A phenylalanine, set in a loop that also carries two adjacent aspartates, marks this site on 2-iminobutanoate/2-iminopropanoate deaminase from Pseudomonadota. None of the minibinders described here has been made or assayed; their structures and binding effects are predictions.

Target sequence: MNRQVIVPPTGLLPHRPYSPAVLIDRLLFVSGHTGADPVTRAFSDDITEQTEQAFRNLRSVIEAAGGSMADVAKATVFMTDMDADFQAMNAVFKRVFPDRPPARSTVGVAHLARPGLKVEIEVVAVIGSAA

Starting binder sequence: GLEVYEKLEKKAKEVLEELKPYASEEDLKIIERLFKYRLEFFLKRGPTGKGYVKSYTDTFREENGESENTKQIVEILKKYVEYLEEMEKKMKQ

Co-folded model of the target and the binder:
């Protein structure tokens, strides 16, 4: 059984007590990712852009593990304002997973780690499972 | 439209000049990149992209502490966020 930390091309954020993802054989456990840019760490105040950036960040990690977004089996979406933002988030989600979407939970939370974050997404992927 | 984009671009250049006495060359490169993404976001979606500046400012303060240079950078960027907020109000009217 093989265990490794997956590092996206943008590298590790320094001094963080967590991995971007952990791969155990074919099971990829991906940390929650937000809409923050991986270099500047800035993010939009727009929910569509935050969701799009979150998926770009997730895709980068999954591809570094040798997978693709089609390998995502489970997604969990954390949102700070479901009433305002659910439909826009869901529209992005549908564009990312147009066929055979993953299992999904979508839940409201009181806060995310940085003020102004509207969405955070974590996934579990099975590398090679879409083939 | 084009008139608002030109105002945003001009203001971004003014803010970058205002930052020069306080910001390192590396920080200026990151901030310039950030301002370019904000202008591209405006062209794509219409809002000013003020969230990019606000979130960057909050992170910069947390990670750089309370040096005089950091305080000046944060103050300049906060005033810029206020400018962008005002521009968005005018666009909605």
């Amino acid at each position: 059984m093989n265990r490794q930390v997956i590092v996206p091309p943008t590298g590790l954020l320094p001094h963080r007590p967590y991995s971007p993802a952990v791969l155990i054989d074919r099971l990829l456990f991906v940390s929650g990712h937000t809409g923050a840019d991986p270099v500047t760490r800035a993010f939009s105040d727009d929910i569509t852009e935050q969701t799009e950036q979150a998926f770009r960040n997730l895709r980068s990690v999954i591809e570094a593990a040798g997978g693709s977004m089609a390998d995502v089996a489970k997604a969990t979406v954390f949102m700070t304002d479901m009433d305002a933002d659910f439909q826009a988030m869901n529209a992005v989600f549908k564009r990312v997973f147009p066929d055979r979407p993953p299992a999904r939970s979508t839940v409201g939370v009181a806060h995310l780690a940085r003020p102004g974050l509207k969405v955070e997404i974590e996934v579990v992927a099975v590398i090679g499972s879409a083939a | 439209g084009l008139e608002v984009y030109e105002k945003l671009e001009k203001k971004a250049k003014e803010v970058l000049e205002e930052l020069k006495p306080y910001a390192s060359e590396e920080d200026l490169k990151i901030i310039e990149r950030l301002f370019k993404y904000r202008l591209e976001f405006f062209l794509k979606r219409g809002p000013t992209g003020k969230g990019y500046v606000k979130s960057y400012t909050d992170t910069f303060r947390e990670e750089n502490g309370e040096s005089e240079n950091t305080k000046q950078i944060v103050e300049i960027l906060k005033k810029y966020v206020e400018y962008l907020e005002e521009m968005e109000k005018k666009m909605k009217q």

The binder's second helix rests Ile30 and Arg33 on target loop residues Thr40 and Val39, while its Lys44 and Arg45 pair with Glu52 on a target helix. From the binder's third helix, Tyr52 and Ser55 hydrogen-bond to the backbone of target Phe43.

Round 1 makes G51N and T59Y, and the predicted effect on binding is essentially null. Binder Asn51 bonds to the target's Phe43 backbone, and Tyr59 trades threonine's bond with target Arg114 for packing on target Arg41. Binder Tyr52 loses its hydrogen bonds, so gains and losses may cancel. The starting design is retained.

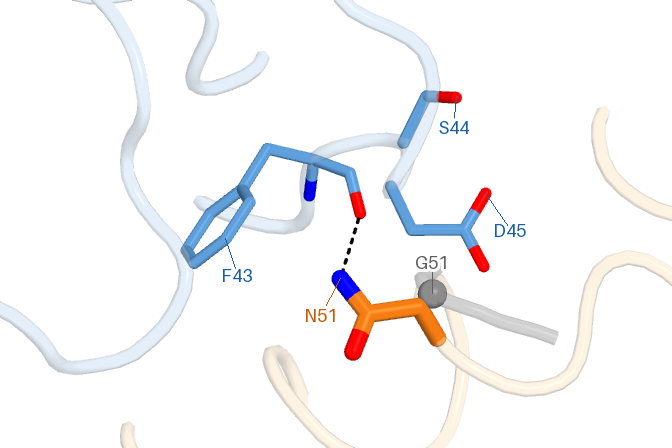
G51N beside target Phe43, Ser44 and Asp45, with the old side chain gray, the new one orange and target residues blue. The close-ups each come from a single predicted structure, whose polar contacts are dashed; the text follows the consensus of the predictions, so the two can differ.

When the binder acquires R33L and P47K in round 2, the complex is predicted to be far more stable. Leucine extends the packing from target Val39 to Thr40, plausibly suiting their methyl groups better than arginine. Lysine gives a previously unengaged binder loop position a salt bridge to target Asp46. Either could drive the gain, and both are carried forward.

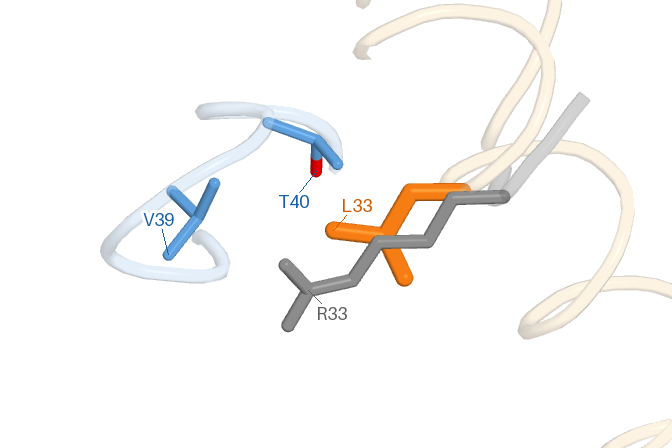
R33L with target Val39 and Thr40.

The I30H variant of round 3, set against the best design so far, is a weaker predicted binder. Isoleucine lies against target Thr40, whereas the more polar histidine hardly reaches it, suggesting that this spot prefers an aliphatic side chain.

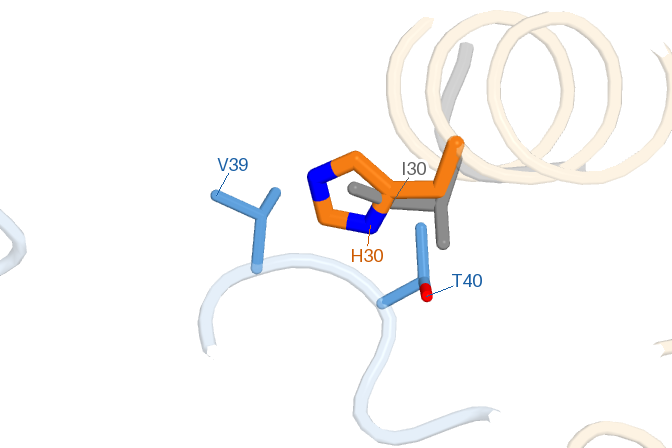
I30H with target Val39 and Thr40.

For K50R and G51S in round 4, the computed effect on binding is unfavorable. Serine adds hydrogen bonds to the target backbone at Phe43 and Asp45, but arginine fails to keep lysine's salt bridge to that aspartate. The lost charge pair may outweigh the new bonds.

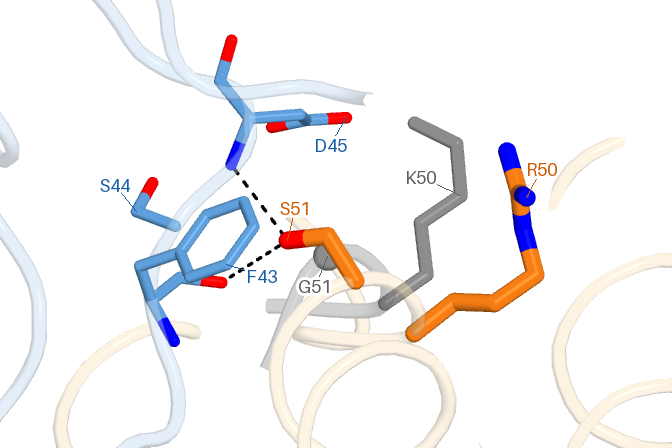
G51S and K50R with target Phe43, Ser44 and Asp45.

With L34V in round 5, the complex is expected to be more stable. Leucine only grazes target Thr40 and Ala42, while valine settles against both, probably because its compact, branched shape fits the loop more closely. Binder Leu33 gives up target Val39, but the edit is kept.

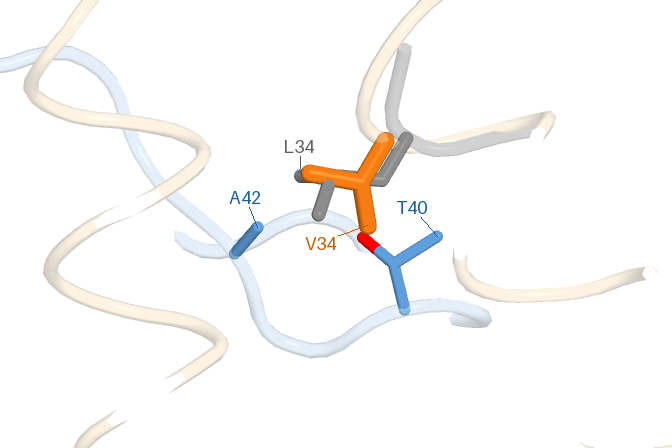
L34V with target Thr40 and Ala42.

The round 6 variant, R45H with Y52N, is modelled as a far weaker binder than the best design so far. Histidine replaces a salt bridge to target Glu52 with a hydrogen bond to target Glu49. Asparagine keeps the backbone bond to target Phe43 but loses the ring's packing along the target loop from Ala42 to Ser44. Both losses may contribute.

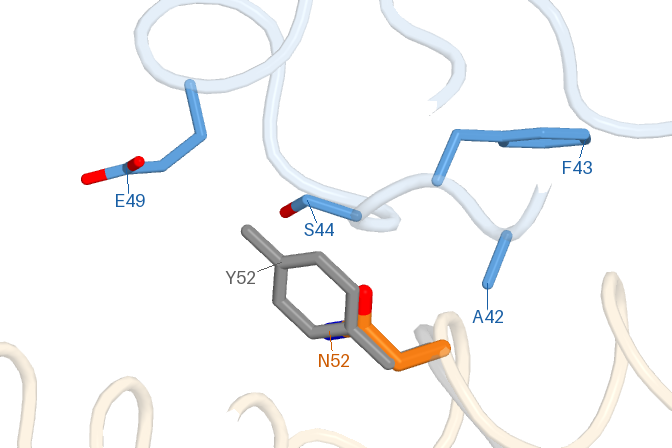
Y52N with target Ala42, Phe43, Ser44 and Glu49.

Round 7 combines L33S and Y52F, with a strongly unfavorable predicted effect on binding. Serine largely withdraws from target Thr40, and binder Tyr37 shifts from target Asp37 and Thr40 toward target Glu49 and Arg56. Phenylalanine preserves the contacts of binder Tyr52, which casts suspicion on the serine, although neither edit is tested alone.

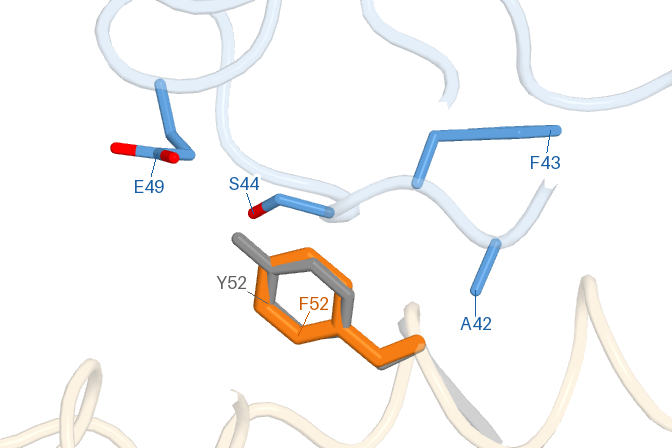
Y52F with target Ala42, Phe43, Ser44 and Glu49.

If the binder takes on I30W and K44G, as in round 8, the computed complex is far less stable. The variant cannot be placed reliably, so no new contacts explain this. Tryptophan may be too bulky beside target Thr40, while glycine removes the charge that paired with target Glu49 and Glu52 and could loosen the helix.

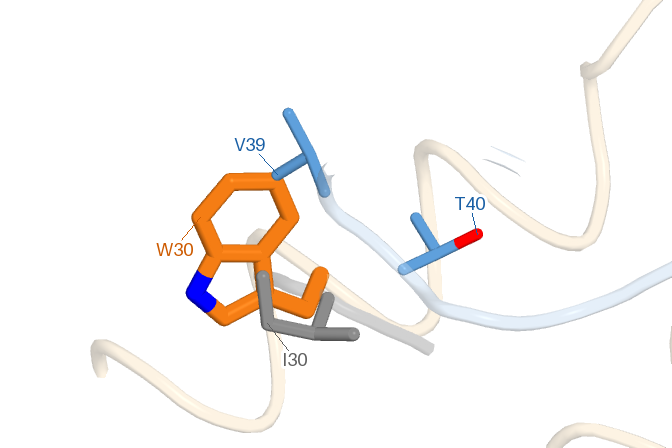
I30W with target Val39 and Thr40.

Against the best design so far, the Y52L variant of round 9 is predicted to bind far more weakly. Leucine still touches target Ala42, Phe43 and Ser44, but the backbone bond to Phe43 disappears, and binder Val34 leaves target Ala42. A flat aromatic ring may seat this loop in a way leucine cannot.

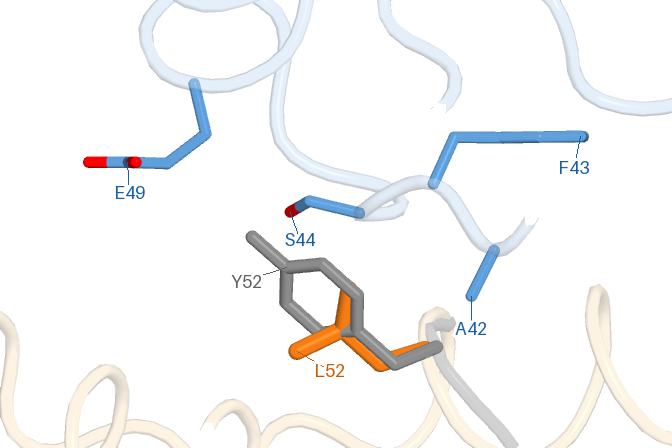
Y52L with target Ala42, Phe43, Ser44 and Glu49.

Round 10 introduces L33P and R45E, whose modelled effect on binding is highly unfavorable. No dependable arrangement of the complex emerges. Proline likely distorts the helix where leucine met target Thr40, and glutamate would put a negative charge where arginine paired with target Glu52.

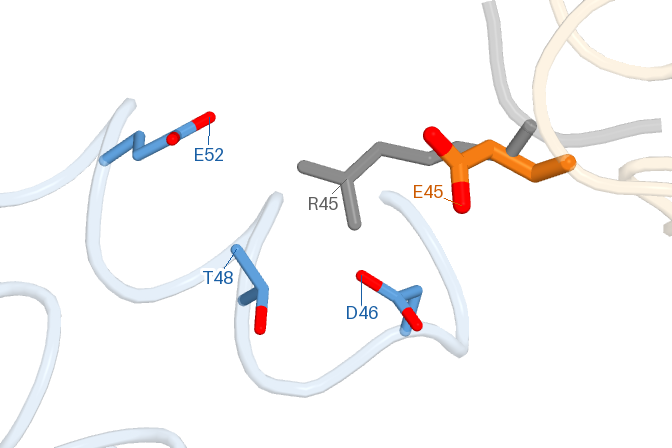
R45E with target Asp46, Thr48 and Glu52.

Given S55T and E63D in round 11, the complex is expected to be far less stable. Threonine keeps serine's contacts with target Phe43, while the shorter aspartate holds target Arg41 but loses target Arg16. Binder Val34 and Tyr37 also lose packing on the loop. Reduced reach, crowding by the added methyl group, or both could be responsible.

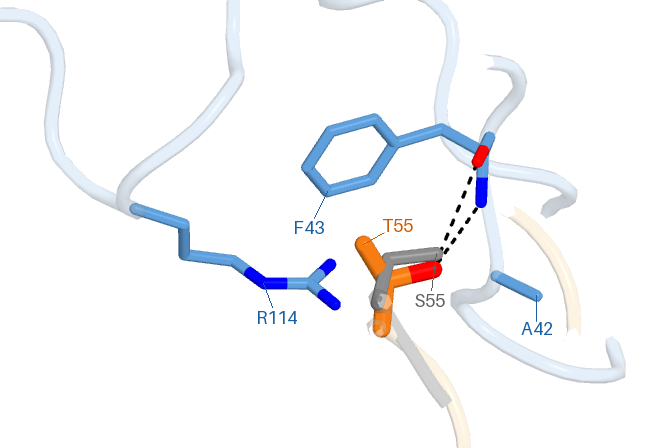
S55T with target Ala42, Phe43 and Arg114.

The round 12 variant, V34I with G51I, is a far weaker predicted binder, and its position on the target is uncertain. Both edits add bulk, the first facing target Thr40 and Ala42, the second where glycine skims the target from Phe43 to Asp45. Crowding is plausible but unconfirmed by contacts.

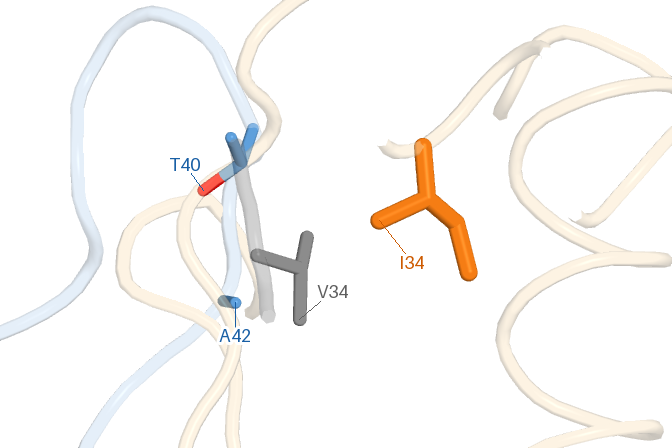
V34I with target Thr40 and Ala42, the variant overlaid on the earlier design's pose.

For F41I in round 13, the computed effect on binding is about neutral. Isoleucine stays against target Glu49 but releases target Asp46, which gains a salt bridge from binder Arg45. The ring therefore seems dispensable on this acidic surface, though the edit is not adopted.

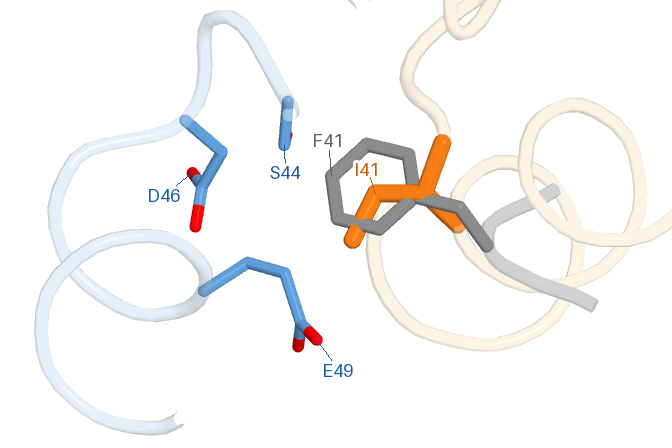
F41I with target Ser44, Asp46 and Glu49.

Once the binder carries R45P and Y52M in round 14, the predicted complex is far less stable. Proline abandons target Thr48 and Glu52 and may disturb the helix, since binder Lys44 also loses that glutamate. Methionine retains the backbone bond to target Phe43 but no longer covers target Ser44.

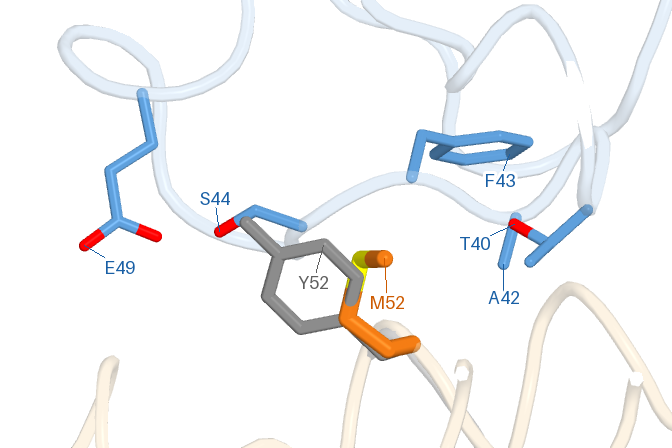
Y52M with target Thr40, Ala42, Phe43, Ser44 and Glu49.

The G51D and Y56F variant of round 15 is computed to bind far more weakly than the best design so far. Binder position 56 stays at the fringe of target Thr40 and Ala42 with either ring. The new aspartate, unlike glycine, presses against target Ser44 and Asp45, making repulsion between the acids the likelier cause.

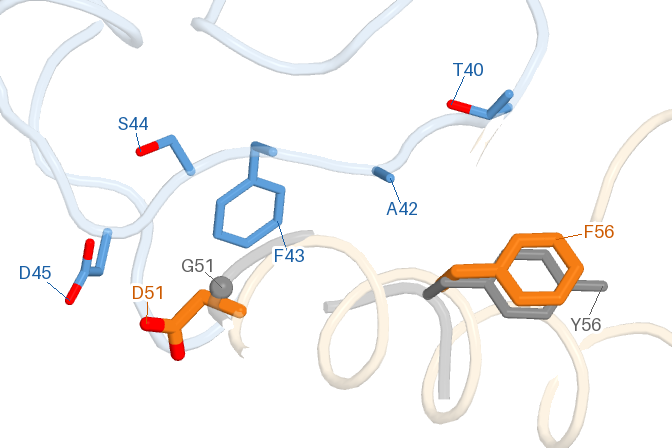
G51D and Y56F with target Thr40, Ala42, Phe43, Ser44 and Asp45.

Round 16 pairs Y37K with F41S, and the predicted effect on binding is favorable. Serine hydrogen-bonds to target Glu49, perhaps suiting the acidic surface better than phenylalanine's packing, and binder Arg45 and Lys50 gain packing on target Glu49 and Asp45, respectively. Yet the new lysine forfeits tyrosine's contacts with target Asp37 and Thr40 and approaches the like-charged target Arg56. Binder Lys44 and Glu63 also lose salt bridges, so the contacts explain the gain only partly. Both edits are kept.

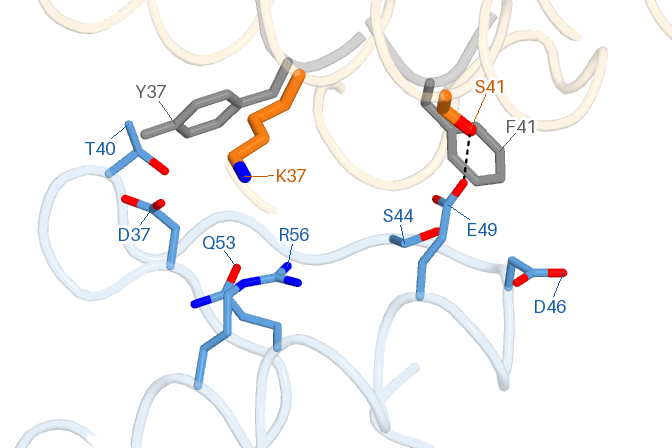
Y37K and F41S with target residues including Asp37, Thr40, Glu49 and Arg56.

With Y52H in round 17, the modelled complex is less stable. Histidine keeps the backbone bond to target Phe43 and lies against Phe43 and Ser44. It loses target Ala42, however, along with the hydrogen bond that tyrosine now makes to target Glu49, presumably because the smaller ring cannot span the site.

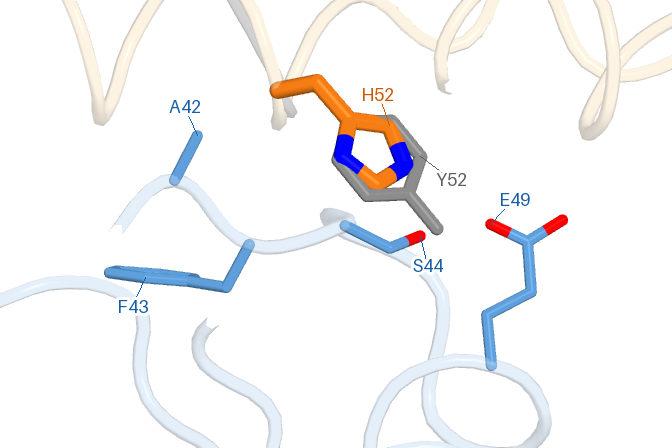
Y52H with target Ala42, Phe43, Ser44 and Glu49.

The round 18 variant, V34I with R45N, is a weaker predicted binder than the best design so far. Isoleucine matches valine's contacts with target Thr40 and Ala42. Asparagine reduces arginine's salt bridges with target Glu49 and Glu52 to a hydrogen bond with Glu49, which is probably the greater cost, even though binder Lys44 regains target Glu52.

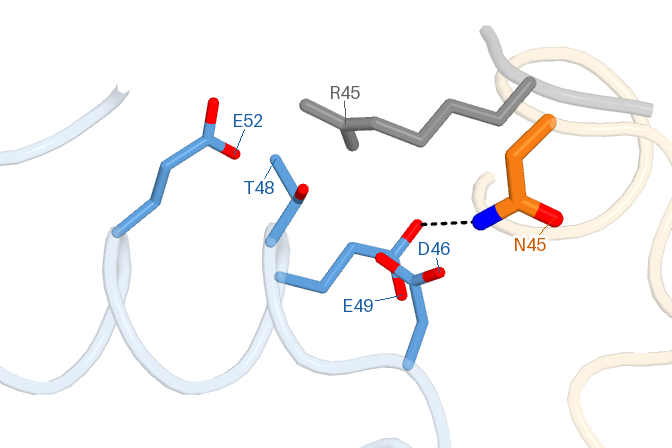
R45N with target Asp46, Thr48, Glu49 and Glu52.

The best design overall comes from round 16, carries R33L, L34V, Y37K, F41S and P47K, and is predicted to bind far better than the start through a confidently modelled interface.

Final binder sequence: GLEVYEKLEKKAKEVLEELKPYASEEDLKIIELVFKKRLESFLKRGKTGKGYVKSYTDTFREENGESENTKQIVEILKKYVEYLEEMEKKMKQ

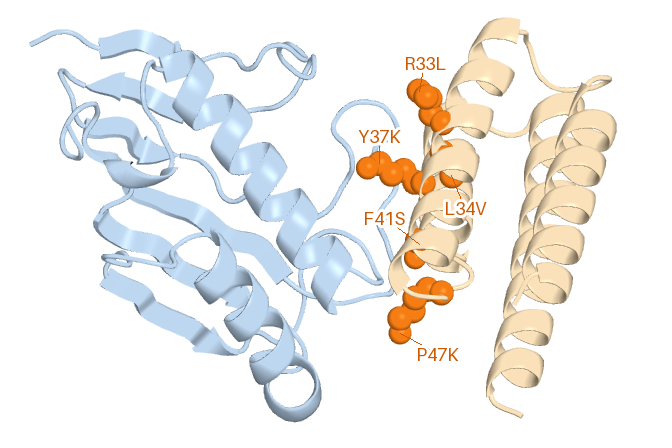
The final complex, with the target pale blue, the binder pale orange and side chains that differ from the start as orange spheres.

The predictions favor a binder that follows the target loop closely. They prefer aliphatic side chains at binder positions 30, 33 and 34, over the patch formed by target Thr40 and Ala42. At the center they favor binder Tyr52, lying along target Ala42 to Ser44 and bonded to the Phe43 backbone, with the binder's small Gly51 and Ser55 nearby. The acidic flank is best met by binder Arg45 at target Glu49 and Glu52, binder Lys47 at target Asp46 and binder Lys50 at target Asp45, with a small polar residue serving at binder position 41.

The predictions disfavor histidine at binder position 30 and leucine or histidine at position 52. On the less direct evidence of paired edits, they also argue against proline or glycine in the binder's second helix, an acidic or bulky branched residue at position 51, and shortening binder Glu63.